# Shaping a minibinder against a Dyadobacter cysteine hydrolase

The target is a cysteine hydrolase from Dyadobacter, or possibly one domain of it.

Target sequence: MNSTSNTSLTESCLLVIDMQNASFSPEYPCYDAAGVLERINALTDLSRKKGLSIIYVRHNGSAQNEYIPLTHGWELLPDLVVRETDIMIEKTANDVFYNTDLESGLKAMNINKLIITGSATEFCVDSSIQSALTKNFDIVVAGDAHTTADKPHLSAEKIIRHYNWVWSNLTPTKGKIEIKNSATILKELDK

Starting 65-residue minibinder: MRPLTPEEIREYRRAARRLARLARTNPAARFLLGVLRNLLRHGARPTPRRSRRIIAAVEKVFREN

The two are predicted to dock like this:
Amino acid sequence: MNSTSNTSLTESCLLVIDMQNASFSPEYPCYDAAGVLERINALTDLSRKKGLSIIYVRHNGSAQNEYIPLTHGWELLPDLVVRETDIMIEKTANDVFYNTDLESGLKAMNINKLIITGSATEFCVDSSIQSALTKNFDIVVAGDAHTTADKPHLSAEKIIRHYNWVWSNLTPTKGKIEIKNSATILKELDK
Amino acid sequence: MRPLTPEEIREYRRAARRLARLARTNPAARFLLGVLRNLLRHGARPTPRRSRRIIAAVEKVFREN
């Protein structure tokens, strides 16, 4: 029986959620967007070198939002590094698993642990974390590699801090969840 | 990055054709088909570890279907 403590991060998949122009509009700036992007690029670079699958998720929007395919808002951030061997999938709900082949693909590849990064903390990142736990995936959240924008009554920084706390205090499923800084994840990958 | 050899291209194309027939009803096959088509389009080989994982996944889908 594999457990989180017994599974090497090199047996994980790195998931990069919705790092798209519409998520980072200048009108609603995300907390530490440049730093988050830099940390995601560091994580993907080392993960790729260590042989992890890297999966980028793009949200496909409908007529009422800014994620309409093939528009500027839908495109990945220009400084997000994507390589030719990386995997790209698309989704239409907050949850990366809803109406996608992701769960089946991960199971076929015998991947049971996910390293999660991306945007937005309290929307697609949270929804996907909760869904992965109900599907018994083990999760490592890169706690400084997800972000969101301010809300009228709560700053983005507090939202990020609060959700890292929520995730570290969830009642477990068979899947276990850990929150680690990107530097810690990089150190563990480099062993 | 090492490119795919002609033999690897032929093998990947064969696997992709078989996956395409399964993909109509099998989400794992559909996912893996996308992976192989992307590698073929770019002519790029993943690391040895990742290549072994992809091949094992394709073989698993074929055994189960």

The target's site has a hydrophobic patch around Ile87, Leu102 and Met109, bordered by exposed backbone and the acidic Glu11, Glu84 and Asp101. The binder meets it mainly through helices 2 and 3. All structures and binding outcomes here are computed, not measured. Each mutant is made from the current lead, initially the starting design, and compared with it.

## Where the binder's helices meet the site

Binder Ala28 rests against target Ser104, while binder Arg50 hydrogen-bonds to Ser53 and the Thr85 backbone. What do A28Q and R50S do together?

The mutant is a poorer predicted binder. Gln28 also reaches target Ala108, but Ser50 bonds only to the Gly51 backbone, and neighbouring binder Arg49 loses its salt bridge to Glu11. Shortening residue 50 may unsettle this polar network.

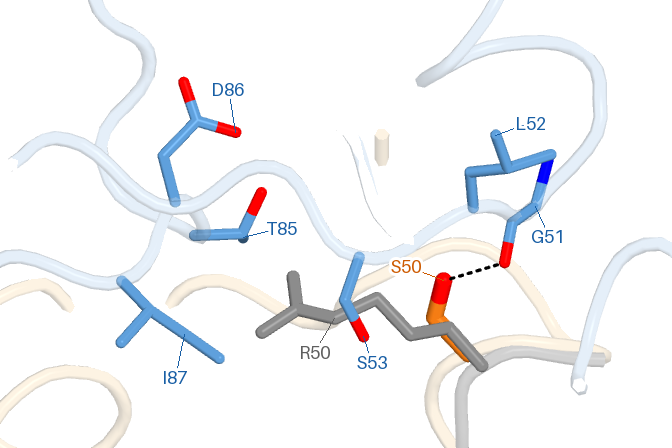
R50S beside target Gly51, Ser53 and Thr85, with the old side chain gray, the new one orange and target residues blue. Only one of the repeated predictions is pictured each time, with dashes for its possible hydrogen bonds; the description keeps to bonds found in a majority of the models.

What about A44S, in a loop grazing target Glu84 and Thr85, with A57M, where alanine lies against target Ala108 and Met109?

The predicted loss is large. Ser44 remains peripheral, Met57 keeps only Met109, and binder Arg49 again loses its salt bridge. Methionine may prop helix 3 away from the target.

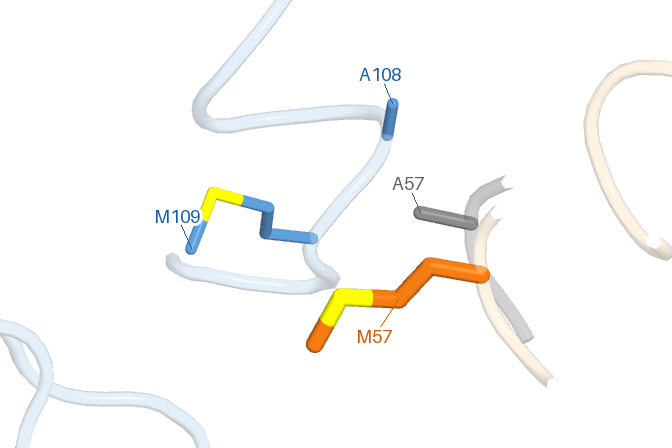
A57M beside target Ala108 and Met109.

Binder Arg49 pairs with target Glu11 and contacts Thr10 and Gly51; binder Lys60 hydrogen-bonds to the Lys107 backbone. How do R49F and K60D fare?

The modelled interface deteriorates sharply. Phe49 touches only Thr10, Asp60 has no lasting partner, and binder Arg53 also loses its salt bridge to Glu11. Removing positive charge near that carboxylate probably contributes.

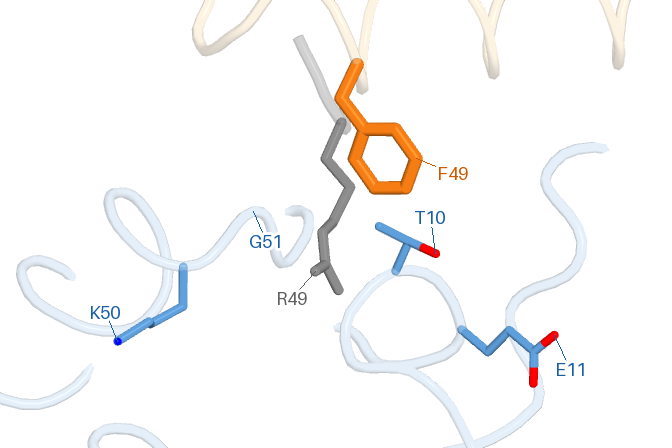
R49F beside target Thr10, Glu11 and Gly51.

Suppose K60F replaces that same lysine, while R45S changes a loop residue that brushes target Thr85. What follows?

Predicted binding is essentially unchanged, so neither mutation is kept. Ser45 still brushes Thr85, and Phe60 leans on target Ala108, perhaps compensating for the lost hydrogen bond.

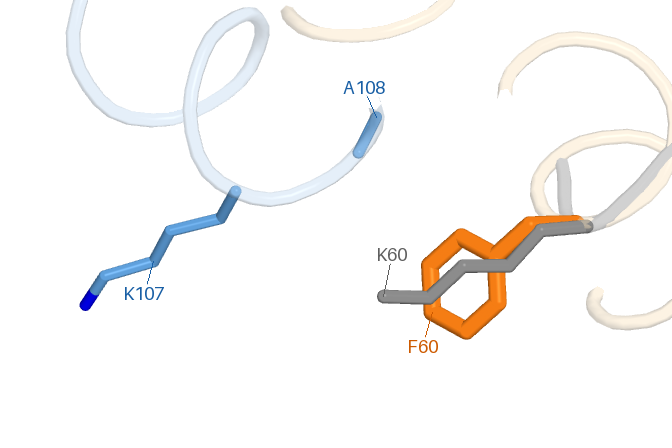
K60F beside target Lys107 and Ala108.

Binder Arg30 forms a salt bridge with target Asp101, whereas binder Val61 only skims Ala108. What happens with R30Q and V61A?

This is a much poorer predicted binder. It adopts a different pose, with Gln30 grazing target Met88 and Glu90 and Ala61 making no steady contact. The salt bridge may help orient helix 2.

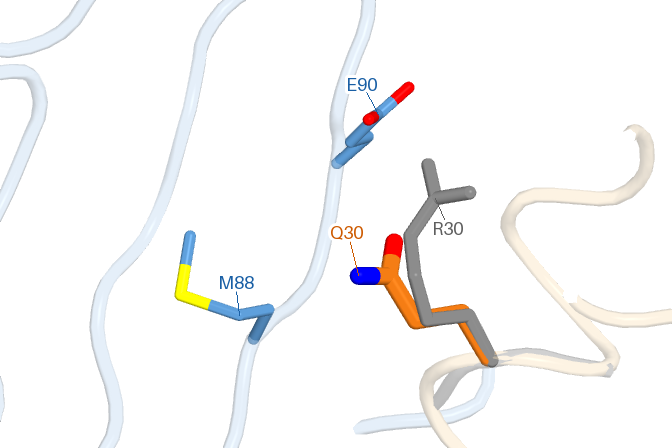
R30Q beside target Met88 and Glu90.

How does the binder respond to P27L, where proline touches target Asp101, plus R50P, at the arginine bonded to target Ser53 and Thr85?

A large predicted loss results. The binder cannot be placed reliably, so contacts offer no explanation. Proline lacks a backbone NH and could disturb helix 3.

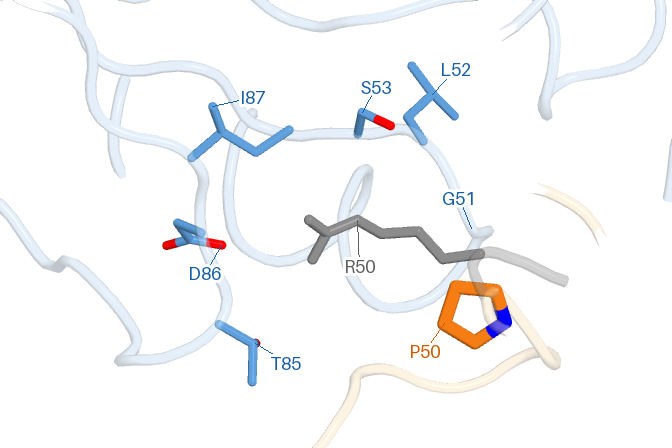
R50P with target Gly51, Ser53 and Thr85.

Binder Pro27 touches target Asp101 and His42 touches Glu84; binder Ala57 and, faintly, Leu32 meet Ala108 and Met109. What comes of P27I, L32K, H42N and A57I?

The modelled interface deteriorates severely, leaving no trustworthy arrangement to inspect. Charge beside the hydrophobic patch and bulk at 57 are plausible causes, but cannot be separated.

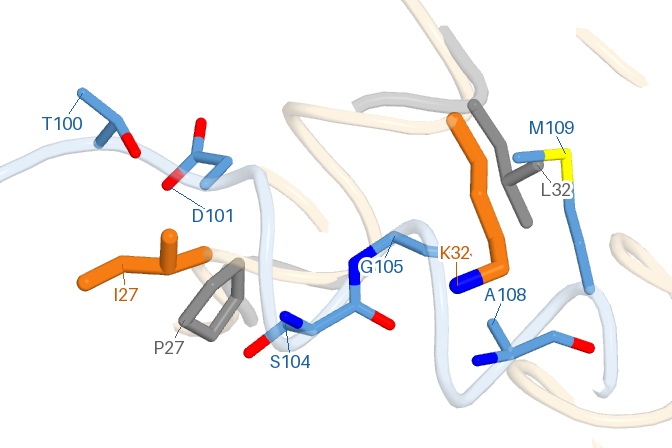
P27I and L32K overlaid near target Asp101, Ala108 and Met109.

## The polar rim and the face of helix 3

What if R30A and R50T replace the arginine paired with target Asp101 and the one bonded to target Ser53 and Thr85?

The result is a predicted loss. Ala30 hardly reaches Asp101, and Thr50, like serine earlier, bonds to the target's Gly51 backbone. That bond apparently cannot replace what the two arginines supply.

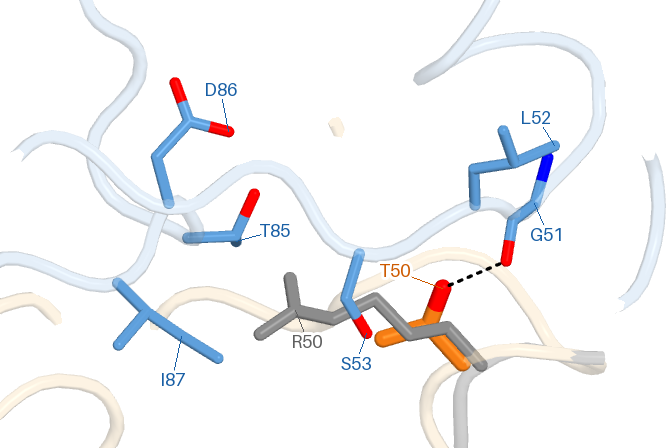
R50T beside target Gly51, Ser53 and Thr85.

Binder Arg2 and Thr25 lack steady partners, His42 meets target Glu84, and Ala57 meets target Ala108 and Met109. Where do R2L, T25R, H42T and A57G leave the design?

Predicted binding stays about level, and the starting design remains the current lead. Leu2 and Arg25 stay unengaged, Thr42 retains Glu84, and Gly57 only grazes its neighbours. The alanine's packing seems dispensable.

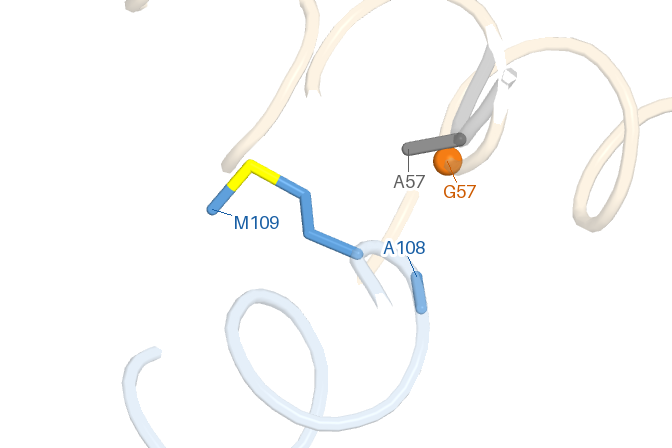
A57G beside target Ala108 and Met109.

Binder Met1 lies against target Thr85, and Arg50 bonds to both that residue and target Ser53. What is the effect of M1S with R50Q?

The mutant is a better predicted binder and becomes the current lead, carrying both mutations forward. Ser1 has no steady contact, while Gln50 nestles against target Gly51 and hydrogen-bonds to the Leu52 backbone. Binder Phe31 additionally reaches target Ile89. Glutamine's length and amide may suit this loop, although M1S could contribute.

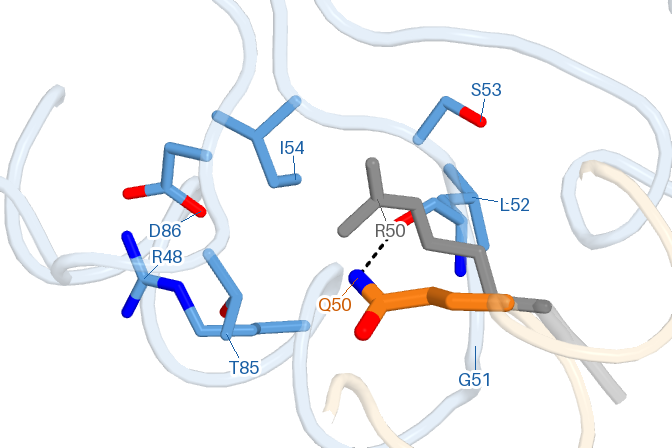
R50Q beside target Gly51, Leu52 and Ser53.

Binder Ala28 and Pro46 now touch target Ser104 and Thr85, respectively, while binder Arg49 pairs with Glu11 and Gln50 bonds to Leu52. How do A28S, P46Y, R49T and Q50L compare?

They bring a large predicted loss. Ser28 and Tyr46 keep their partners, with serine adding a hydrogen bond, but Thr49 merely skims target Thr10, and Leu50 skims Ser53. Losing two adjacent polar anchors probably outweighs the additions.

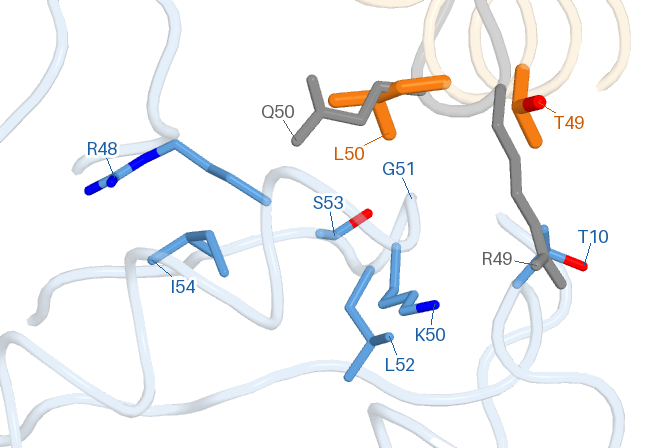
R49T and Q50L beside target Thr10, Gly51, Leu52 and Ser53.

Binder Arg45 grazes target Thr85, Arg49 pairs with target Glu11, Ala56 has no steady partner, and Ala57 meets target Ala108 and Met109. What do R45Y, R49K, A56G and A57G yield?

The modelled interface improves, and all four mutations enter the current lead. Lys49 preserves the salt bridge and a hydrogen bond to the target's Thr10 backbone; Tyr45 and both glycines make only glancing contacts. Elsewhere, binder Pro27 reaches Ser104, Leu32 meets Met109, and Arg53 bonds to the Glu11 backbone. Smaller residues on helix 3 may permit closer seating, though no mutation is isolated.

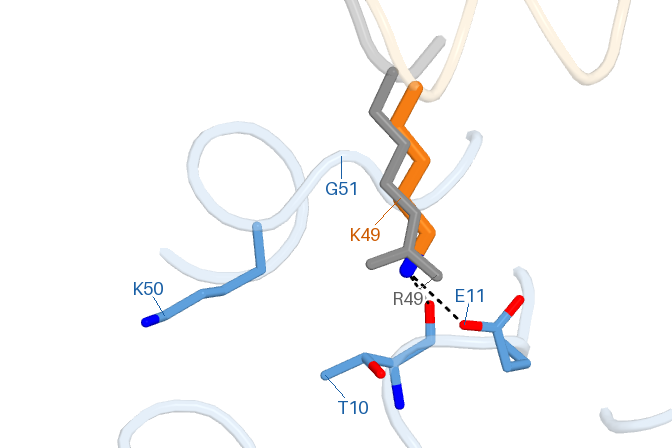
R49K beside target Thr10, Glu11 and Gly51.

## Around target Glu11 and Met109

Binder Arg53 links target Glu11, Met109, Asn110 and Ile111. Binder His42 and Ala44 touch Glu84, while Gly57 skims Ala108 and Met109. What happens with H42E, A44Y, R53L and G57Y?

The mutant is a far poorer predicted binder. Both tyrosines find contacts, but Leu53 disengages, Glu42 sits near the like-charged Glu84, and binder Lys49 and Gln50 lose polar interactions. The broken network, repulsion and crowding at 57 could all contribute.

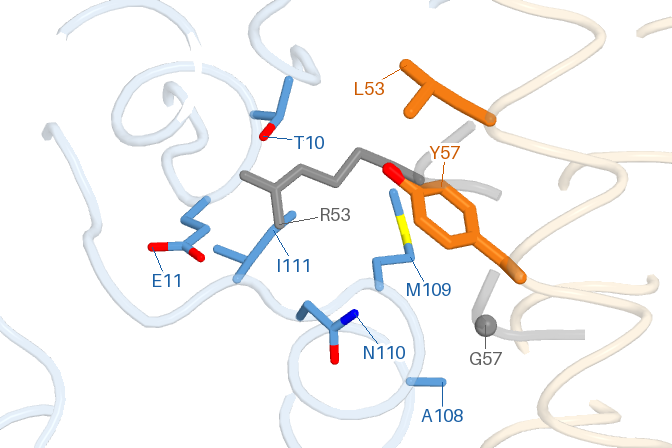
R53L and G57Y beside target Glu11, Met109 and Asn110.

Binder Ser1 and Gly57 touch the target lightly, Asn26 has no steady partner, and Lys49 holds target Thr10 and Glu11. How do S1P, N26D, K49R and G57A perform?

The modelled interface deteriorates. Pro1 and Ala57 add packing and Asp26 stays unengaged, but Arg49 trades Thr10 and Glu11 for the target's Lys50 backbone. Binder Leu32 loses Met109, and Arg53 loses its bond to the Glu11 backbone. This fits the idea that lysine and glycine allow closer seating, without proving it.

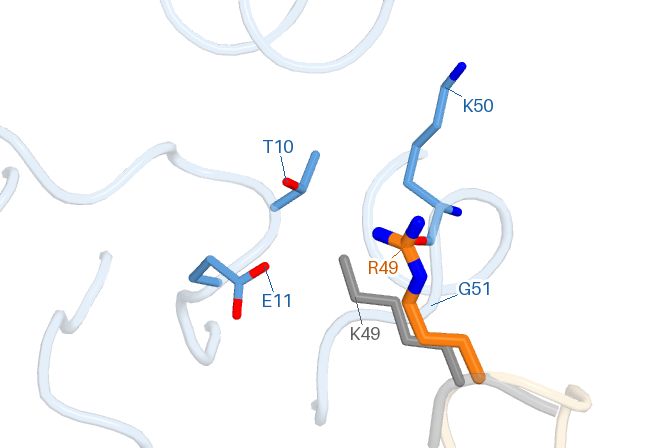
K49R beside target Thr10, Glu11 and Lys50.

Binder Phe31 sits among target Ile87, Ile89, Asp101, Leu102, Gly105 and Met109, while binder Lys49 pairs with Glu11. What do F31I and K49E do?

The predicted loss is severe, and no dependable placement emerges to explain it. Isoleucine may fill the patch less well, and glutamate may repel Glu11.

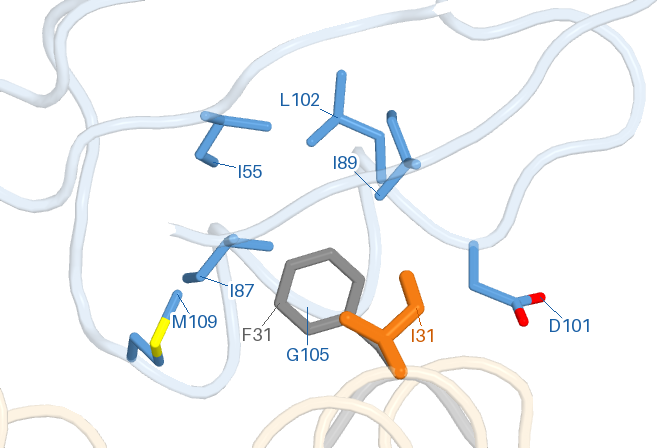
F31I overlaid near target Ile87, Ile89, Leu102 and Met109.

## The whole interface

The best predicted binder carries M1S, R45Y, R49K, R50Q, A56G and A57G, and its interface is modelled with confidence.

Final sequence: SRPLTPEEIREYRRAARRLARLARTNPAARFLLGVLRNLLRHGAYPTPKQSRRIIGGVEKVFREN

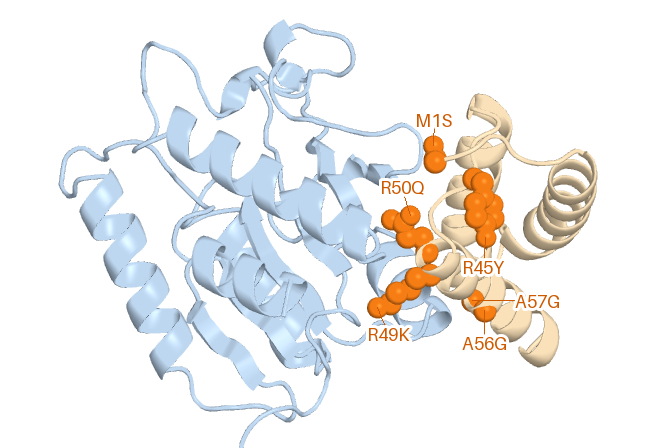
The final complex, with the target pale blue, the binder pale orange and side chains that differ from the start as orange spheres.

On binder helix 2, the predictions favor aromatic Phe31 in the hydrophobic patch, flanked by nonpolar Leu32 and Val35, with Arg30 opposite target Asp101. On helix 3, they favor positive Lys49 and Arg53 near target Glu11, glutamine at 50 to bond with exposed backbone, and very small residues at 56 and 57. Binder positions 45 and 60 appear more tolerant.

They disfavor bulk at 57, acidic side chains facing the target's carboxylates, proline at 50, and removal of positive charge at 30, 49 or 53. Because every mutant combines mutations, each positional preference remains an inference.